Antibody Fv variants against class Ia ribonucleotide reductase

The target is class Ia ribonucleotide reductase from Enterobacteriaceae.

Target sequence: MNQSLLVTKRDGTTERINLDKIHRVLDWAAEGLNNVSISQVELRSHIQFYDGIKTADIHETIIKAAADLISRDAPDYQYLAARLAIFHLRKKSLRSV

Starting Fv: VH: EVQLVESGGGLVQPGRSLRLSCAASGFTFSKYDMNWVRQAPGKGLEWVSGIDHFGQFTSYADSVQGRFTISRDNGKNSLYLQMNSLRAEDTALYFCAKHSKKSSSKFDLDVWGQGTMVTVSS VL: QSELTQPRSVSGSPGQSVTISCTGSSSINFGIWGVHWYQQHPGKAPKLLISGNDKRPSGVPDRFSGSKSGNTASLTISGLQAEDEADYYCQSIDNKKKLPVFGTGTDVTVL

Predicted starting complex, target first:
Amino acid sequence: MNQSLLVTKRDGTTERINLDKIHRVLDWAAEGLNNVSISQVELRSHIQFYDGIKTADIHETIIKAAADLISRDAPDYQYLAARLAIFHLRKKSLRSV
Amino acid sequence: EVQLVESGGGLVQPGRSLRLSCAASGFTFSKYDMNWVRQAPGKGLEWVSGIDHFGQFTSYADSVQGRFTISRDNGKNSLYLQMNSLRAEDTALYFCAKHSKKSSSKFDLDVWGQGTMVTVSS
Amino acid sequence: QSELTQPRSVSGSPGQSVTISCTGSSSINFGIWGVHWYQQHPGKAPKLLISGNDKRPSGVPDRFSGSKSGNTASLTISGLQAEDEADYYCQSIDNKKKLPVFGTGTDVTVL
Repeated sequence: MNQSLLVTKRDGTTERINLDKIHRVLDWAAEGLNNVSISQVELRSHIQFYDGIKTADIHETIIKAAADLISRDAPDYQYLAARLAIFHLRKKSLRSV
Repeated sequence: EVQLVESGGGLVQPGRSLRLSCAASGFTFSKYDMNWVRQAPGKGLEWVSGIDHFGQFTSYADSVQGRFTISRDNGKNSLYLQMNSLRAEDTALYFCAKHSKKSSSKFDLDVWGQGTMVTVSS
Repeated sequence: QSELTQPRSVSGSPGQSVTISCTGSSSINFGIWGVHWYQQHPGKAPKLLISGNDKRPSGVPDRFSGSKSGNTASLTISGLQAEDEADYYCQSIDNKKKLPVFGTGTDVTVL
């Protein structure tokens, strides 16, 4: 509704989404890459978020948004997507602080 | 020290074209998304167009879609707006505006130019 | 047709508090995108006043504060001063169109 977006964790509990932490993960993943736009990844992924979205679906949506941007003119999105996928396997940035 | 300076405005007849320029200085232009925002005389702010930091993704307000083209030249620290098929309702002061930081998913605009006036009149 | 609606004008005497509302349509989600506020004096460019609902950029006096509840955002000017007489705009993202949108604007008058 008009409240802060709630995220459903694997154990079924809920917490408020931490968009600043998601941004920090994207900033880290983009480090040293050329011609990648974090703002475009955020725009394309975050418009798909909804109240109760699962943490796994948040991460998958972000990875897919990065992968969808891979092109001849912006090939480094493949490395961005890969770094995000590796980070998801570690499950650090999207669960909590 | 961060500065945006617009130019290229003027008086034109309906149906004609203008190209606006925005010269940037005092920051690393190629790392920031950029926007054009306009304000008709006595009216509110209207977002017009945006472009990502390397110029691959552009967006437009419905009122200008298909007539205006945003572009940038990172080598010249310059932002442009090509305005074709101008109409009386395009009469406005046109501002160039920069996203506050590389973390601009919220699209806050921290530095604005003083604007360049476009008047479309018969 | 703005997706963000503000009162046309508000007024107050020096030293009083005024509050400007910004109400989003169903396509606005302050929970995701937040709201930003801009101050514009006559003949001047807009100035970023509040970022991300409640954050003041450096140099903005602490009498300016922002908050939100659901899809209504508020800018409060406490201790109103003559130089606060200006137009104020909220801004967020239309979540359906994926585009920035400005509020309708509010003229603040200091009596």

All structures and effects on binding described here are computed predictions, and none is a laboratory measurement.

Mutant 1. Proline goes in place of VL Lys98 (numbering is sequential along each chain), a CDR-L3 residue that rests against Leu43 and Ile47 on a target helix. Introduce this replacement and the result is a predicted improvement in binding over the starting Fv, which serves as the first reference. Proline meets the same partners. Its compact, uncharged ring probably suits these aliphatic side chains better than lysine does, and it may also stiffen the loop. VL Pro98 is carried forward in the new reference.

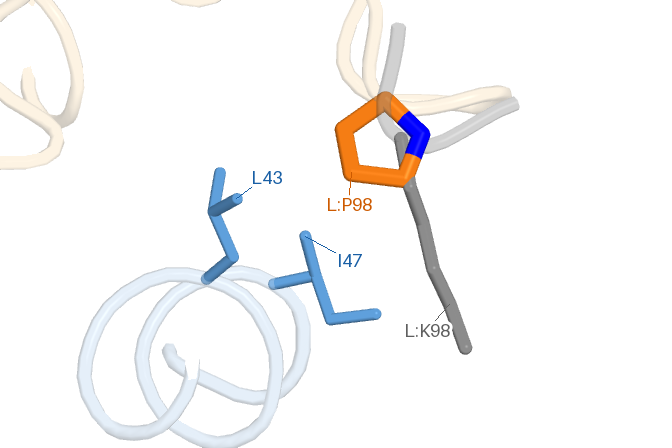
Proline (orange) in place of VL Lys98 (gray), with target Leu43 and Ile47 in blue. Throughout, dashed lines are the polar contacts of just the one model drawn; the text goes by what most predictions agree on, which may be fewer bonds.

Mutant 2. Glycine goes in place of VH Ser103 in CDR-H3. The serine hydroxyl hydrogen-bonds to the backbone of target Ile38, while its main chain pairs with that of target Ser39. The modelled grip of this mutant neither tightens nor loosens appreciably, and the reference stands. Glycine gives up the hydroxyl bond but keeps the main-chain pairing, and contacts appear elsewhere, including VH Phe57 with target Ser37. Either the hydroxyl contributes little or those gains offset its loss.

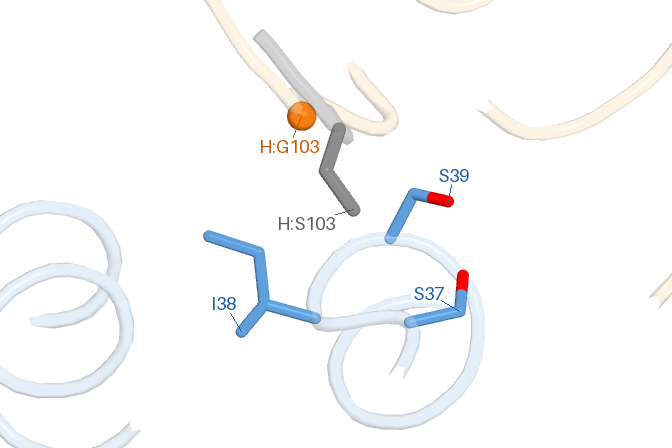
Glycine in place of VH Ser103, beside target Ser37, Ile38 and Ser39.

Mutant 3. Tryptophan goes in place of VH Gln56, a CDR-H2 residue that hydrogen-bonds to target Tyr77. This change leaves the predicted affinity about where it was, so it is not kept. The indole lies against target Asn35, Asp73 and Ala74, while VH Ser105 loses its contact with target Ser39. New packing on this largely polar patch seems only to repay what is given up.

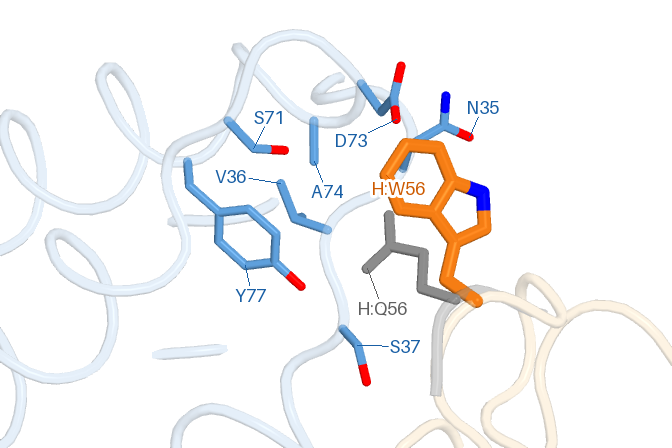
Tryptophan in place of VH Gln56, near target Asn35, Asp73, Ala74 and Tyr77.

Mutant 4. Alanine goes in place of VL Gly31 in CDR-L1, which only grazes target Gln3, Ser4, Leu5 and Leu19. The sequence containing alanine is expected to bind about as tightly as the reference, and glycine stays. Alanine settles against target Ser4 and Leu5, and framework residue VL Lys68 gains a hydrogen bond to the backbone of target Gln3. These target residues form a loop near the start of the chain, which may be too mobile to reward extra contact.

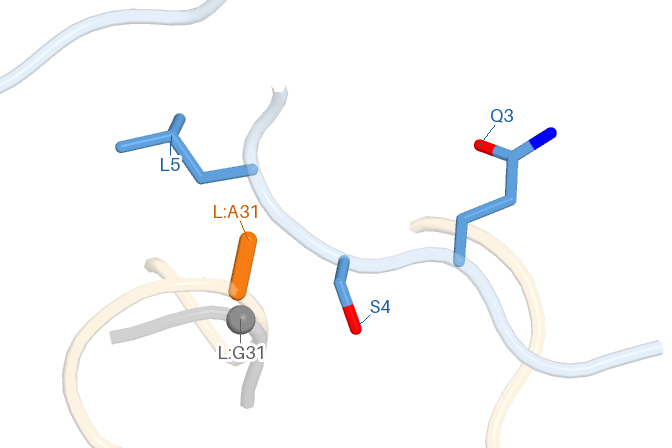
Alanine in place of VL Gly31, beside target Gln3, Ser4 and Leu5.

Mutant 5. Lysine goes in place of VH Ser104, a CDR-H3 residue in light contact with target His23, Ser39 and Glu42. The computed verdict is weaker binding than the reference, and the replacement is dropped. Lysine leans on target His23, and VH Phe107 reaches target Ser39 and Leu43. However, VH Ser103 loses its hydrogen bonds to target Ile38 and Ser39, and VH Asp52 parts from target Ser37. The long side chain probably shifts the loop enough to undo its main-chain pairing.

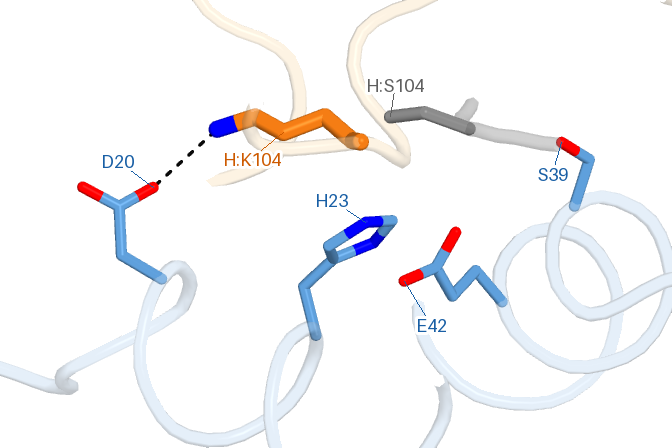
Lysine in place of VH Ser104, among target Asp20, His23, Ser39 and Glu42.

Mutant 6. Phenylalanine goes in place of VL Asn95 in CDR-L3, which brushes target Ile47. Make this replacement and predicted binding declines, so asparagine is retained. The ring has no more than the same glancing contact. The contacts do not explain the loss, though a large hydrophobic group that finds nowhere to bury itself may be a poor exchange for a polar loop residue.

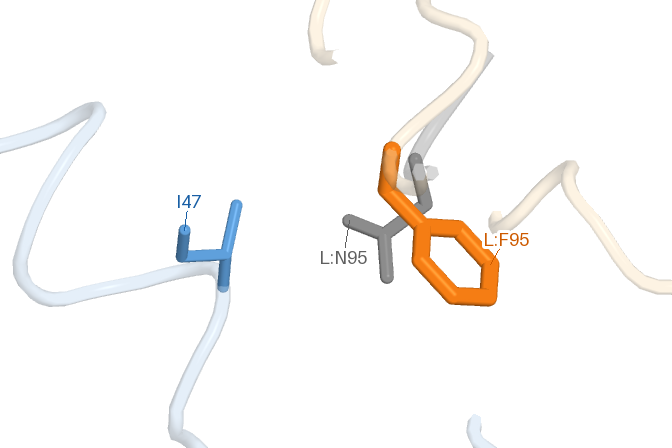
Phenylalanine in place of VL Asn95, next to target Ile47.

Mutant 7. Histidine goes in place of VL Phe30, a CDR-L1 residue with no consistent target contact. The mutant's predicted grip loosens sharply, and the reference is unchanged. The Fv can no longer be placed reliably on the target, so there are no new contacts to interpret. One possibility is that phenylalanine supports the loop that presents VL Ile32 and Trp33 to the target, and that the smaller, more polar histidine cannot do so.

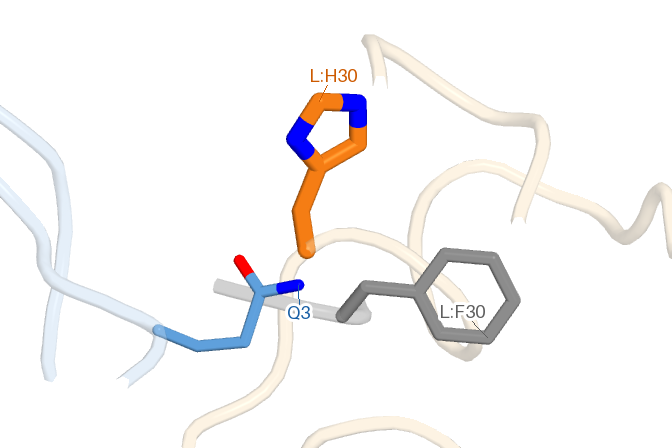
Histidine in place of VL Phe30, overlaid on the reference pose near target Gln3.

Mutant 8. Histidine goes in place of VH Ser103, the CDR-H3 residue bonded to the backbone of target Ile38 and Ser39. Within this reference, the change does not noticeably alter computed affinity, and serine stays. Histidine preserves the main-chain pairing with target Ser39, lies against Ile38 and hydrogen-bonds to Asp27. Elsewhere, VH Gln56, VH Phe57 and VL Asn95 gain packing. The site evidently has room for a ring, although the added contacts bring no clear advantage here.

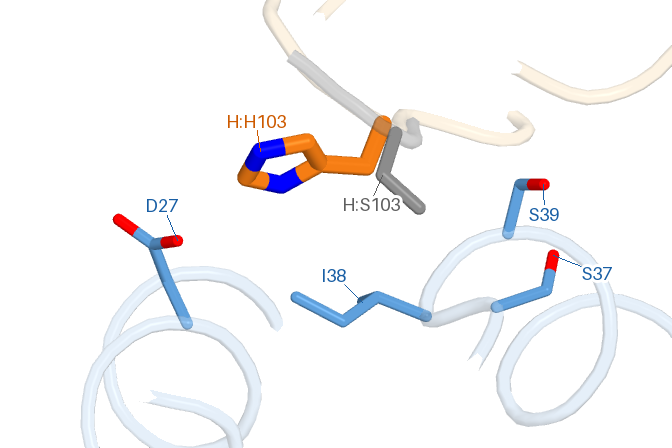
Histidine in place of VH Ser103, with target Asp27, Ser37, Ile38 and Ser39.

Mutant 9. Arginine goes in place of VH His53 in CDR-H2, which hydrogen-bonds to the backbone of target Val36 and sits against target Ser37. The sequence containing arginine is predicted to bind far more loosely and is set aside. No dependable model of the complex emerges. A compact ring can bond to the target's main chain at close range, and the long, charged arginine plausibly cannot fit the same space.

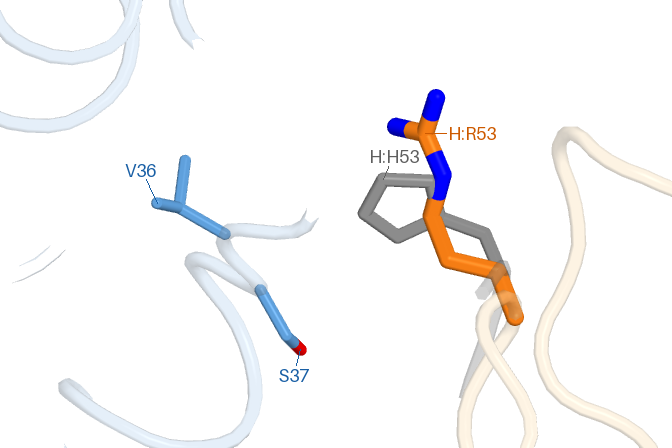
Arginine in place of VH His53, beside target Val36 and Ser37.

Mutant 10. Serine goes in place of VH Asp52, a CDR-H2 residue in contact with target Ser37. The prediction is much weaker binding than the reference, which keeps its aspartate. Serine scarcely reaches target Ser37, and VH Ser103 loses its bond to target Ile38, while VL Lys68 gains one to target Gln3. Mutant 2 tolerates losing that Ile38 bond, so the likelier cause is the missing carboxylate, through its reach, its charge or its support of nearby loops.

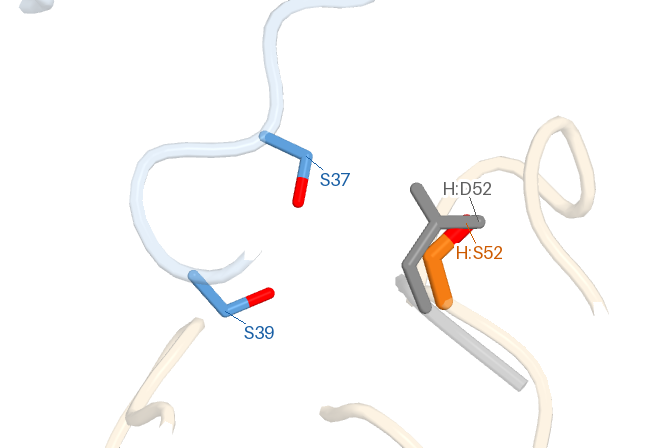
Serine in place of VH Asp52, near target Ser37 and Ser39.

Mutant 11. Leucine goes in place of VH Phe57 in CDR-H2, whose ring spans target Gln40 and Leu69. Introduce leucine and what follows is a steep decline in modelled binding, so phenylalanine stays. Leucine still meets target Gln40 but not Leu69, and the bond from VH Ser103 to target Ile38 also goes. New packing by VH Phe107 and VL Asn95 does not compensate. Hydrophobicity alone seems insufficient here, and the length and flat face of the ring probably matter.

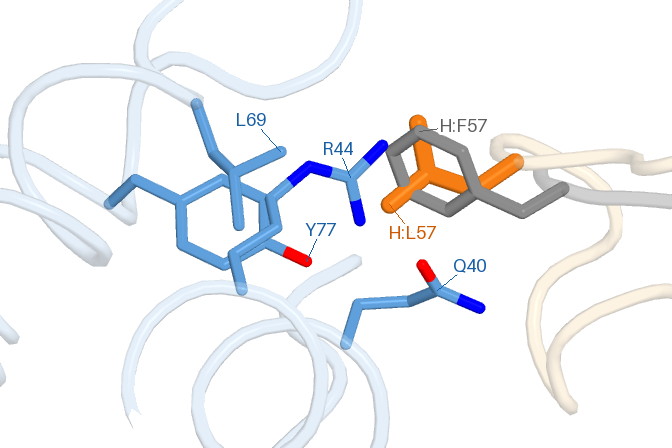
Leucine in place of VH Phe57, with target Gln40, Arg44, Leu69 and Tyr77.

Mutant 12. Glutamate goes in place of VH Asp52, the CDR-H2 neighbour of target Ser37. The expected grip on the target is essentially unchanged, and the reference stands. The longer side chain rests on target Gln40 instead, and VL Asn95 closes on target Ile47. Read alongside mutant 10, this suggests that having an acidic group here matters more than which target residue it touches.

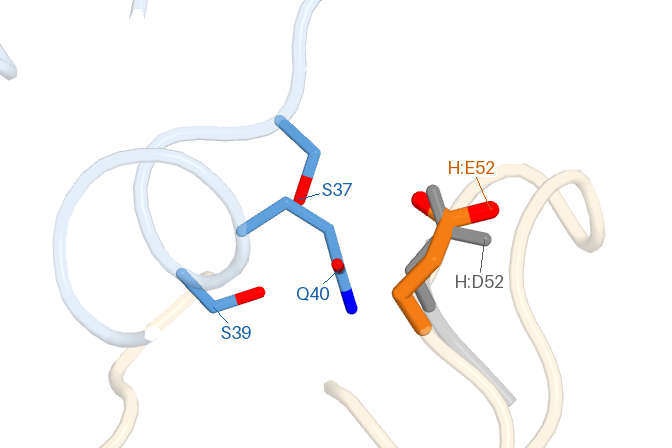
Glutamate in place of VH Asp52, near target Ser37, Ser39 and Gln40.

Mutant 13. Phenylalanine goes in place of VL Ile32, a CDR-L1 residue nestled against target Leu5. The change greatly decreases the Fv's predicted affinity and is not adopted. The bound arrangement is too uncertain for contacts to be assigned. Both side chains are hydrophobic, so shape is the likely problem: a rigid ring may not fit where isoleucine sits, near target Leu5, His46 and Phe49.

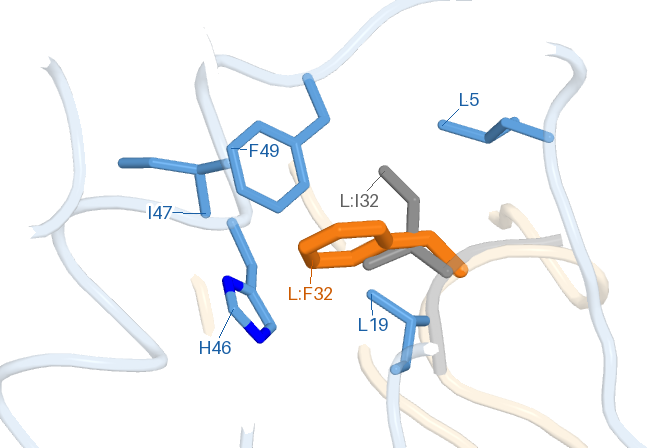
Phenylalanine in place of VL Ile32, overlaid on the reference pose among target Leu5, Leu19, His46, Ile47 and Phe49.

Mutant 14. Valine goes in place of VH Phe54 in CDR-H2, which lies on target loop residues Asn35 and Val36. The sequence containing valine is predicted to bind more tightly. Valine keeps the contact with target Asn35 and gives up Val36, while VH Phe57 gains contact with target Ser37. A smaller side chain may let CDR-H2 seat more comfortably on this mostly polar loop. VH Val54 joins VL Pro98 in the new reference.

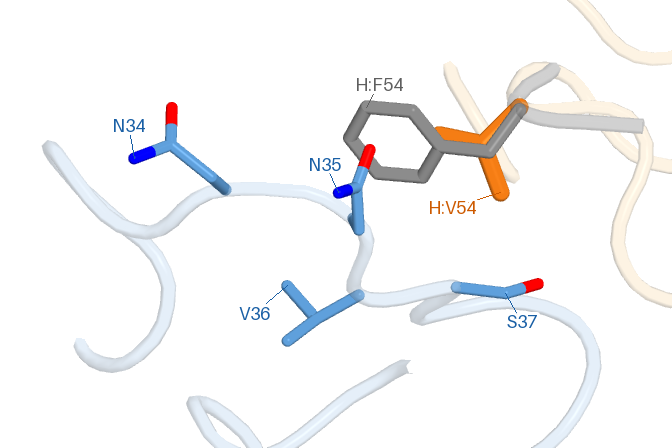
Valine in place of VH Phe54, along target Asn34, Asn35, Val36 and Ser37.

Mutant 15. Phenylalanine goes in place of VL Gly31, the CDR-L1 residue that skims target Gln3, Ser4 and Leu5. Computed binding is about level with the reference, so glycine remains. The ring makes fuller contact with the same residues, but as with alanine in mutant 4, covering this stretch appears to earn little. The position probably lies at an open edge of the interface.

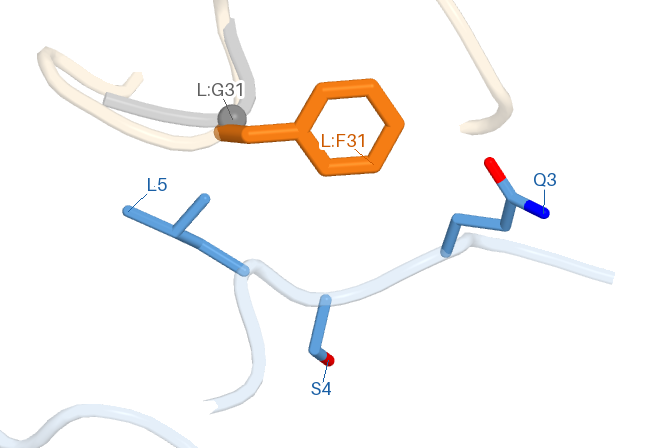
Phenylalanine in place of VL Gly31, beside target Gln3, Ser4 and Leu5.

Mutant 16. Lysine goes in place of VL Pro98, restoring the starting residue where CDR-L3 meets target Leu43 and Ile47. Put lysine back and predicted binding declines, so proline is retained. The partners are again the same. This agrees with mutant 1 and suggests that proline's advantage lies in its rigidity or lack of charge, whether VH position 54 holds phenylalanine or valine.

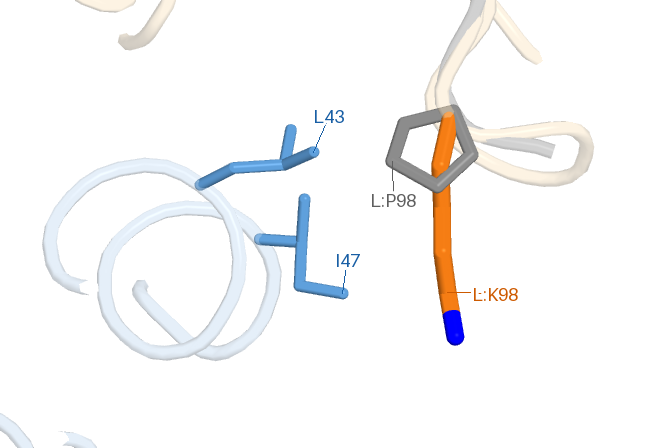
Lysine in place of VL Pro98, against target Leu43 and Ile47.

Mutant 17. Histidine goes in place of VH Ser103, now in the reference carrying VH Val54, where the serine hydrogen-bonds to the backbone of target Ile38 and Ser39. The modelled grip on the target tightens, and this mutant becomes the reference. As in mutant 8, histidine bonds to target Asp27, rests on Ile38 and keeps the main-chain pairing with Ser39. This time VH His53 also gains a bond to the backbone of target Ile38, and both it and VH Val54 settle onto target Ser37, while VH Asp52 loses its packing there. Only VH position 54 distinguishes this sequence from mutant 8, so valine may allow a CDR-H2 adjustment that makes the histidine worthwhile.

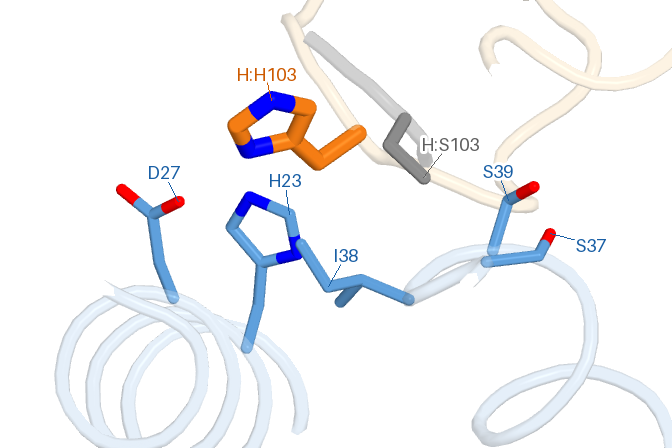
Histidine in place of VH Ser103, with target His23, Asp27, Ser37, Ile38 and Ser39.

The best design overall is mutant 17, which combines VL Pro98, VH Val54 and VH His103. It is predicted to bind far better than the starting Fv, and its interface is modelled with confidence.

Final Fv: VH: EVQLVESGGGLVQPGRSLRLSCAASGFTFSKYDMNWVRQAPGKGLEWVSGIDHVGQFTSYADSVQGRFTISRDNGKNSLYLQMNSLRAEDTALYFCAKHSKKHSSKFDLDVWGQGTMVTVSS VL: QSELTQPRSVSGSPGQSVTISCTGSSSINFGIWGVHWYQQHPGKAPKLLISGNDKRPSGVPDRFSGSKSGNTASLTISGLQAEDEADYYCQSIDNKKPLPVFGTGTDVTVL

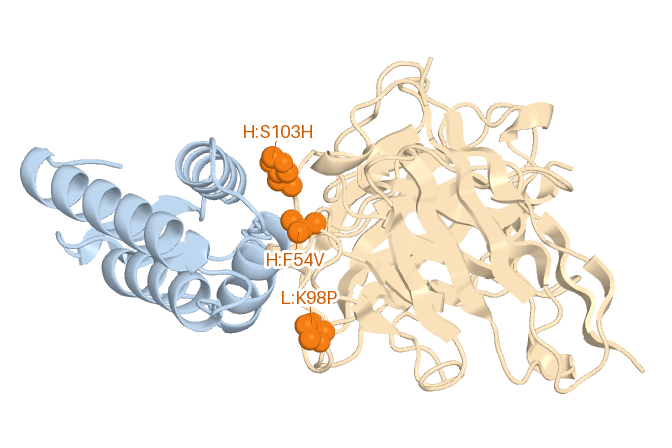
The whole final complex, with the target in pale blue, the Fv in pale orange and the side chains that differ from the start as orange spheres.

The predictions favor a binder whose VH loops closely follow the target from Asn35 to Glu42. In CDR-H2, they prefer an acidic residue at VH position 52, histidine at 53, the compact valine at 54, and phenylalanine at 57 to reach target Gln40 and Leu69. In CDR-H3, they favor main-chain pairing between VH position 103 and target Ser39, with a small residue at VH position 104. VH His103 adds a bond to target Asp27, but shows a benefit only alongside VH Val54. The final model also has hydrogen bonds from VH Asp33 to target Ser39 and from VH Ser105 to target Glu42, and salt bridges from VH Lys101 and Lys102 to target Asp20 and Asp27 respectively, though no mutant tests these positions.

From VL, the predictions favor well-fitted nonpolar side chains along the target helix bearing Leu43, His46 and Ile47. VL Pro98 and Ile32 supply these, together with the untested VL Trp33. VL Phe30 is worth keeping even without a steady target contact. Added bulk at VL position 31 or VH position 56 is tolerated but brings no predicted gain. The models argue against long basic side chains at VH positions 53 and 104 or VL position 98, and against phenylalanine at VL positions 32 and 95. They also disfavor removing the acid from VH position 52 or the ring from VH position 57.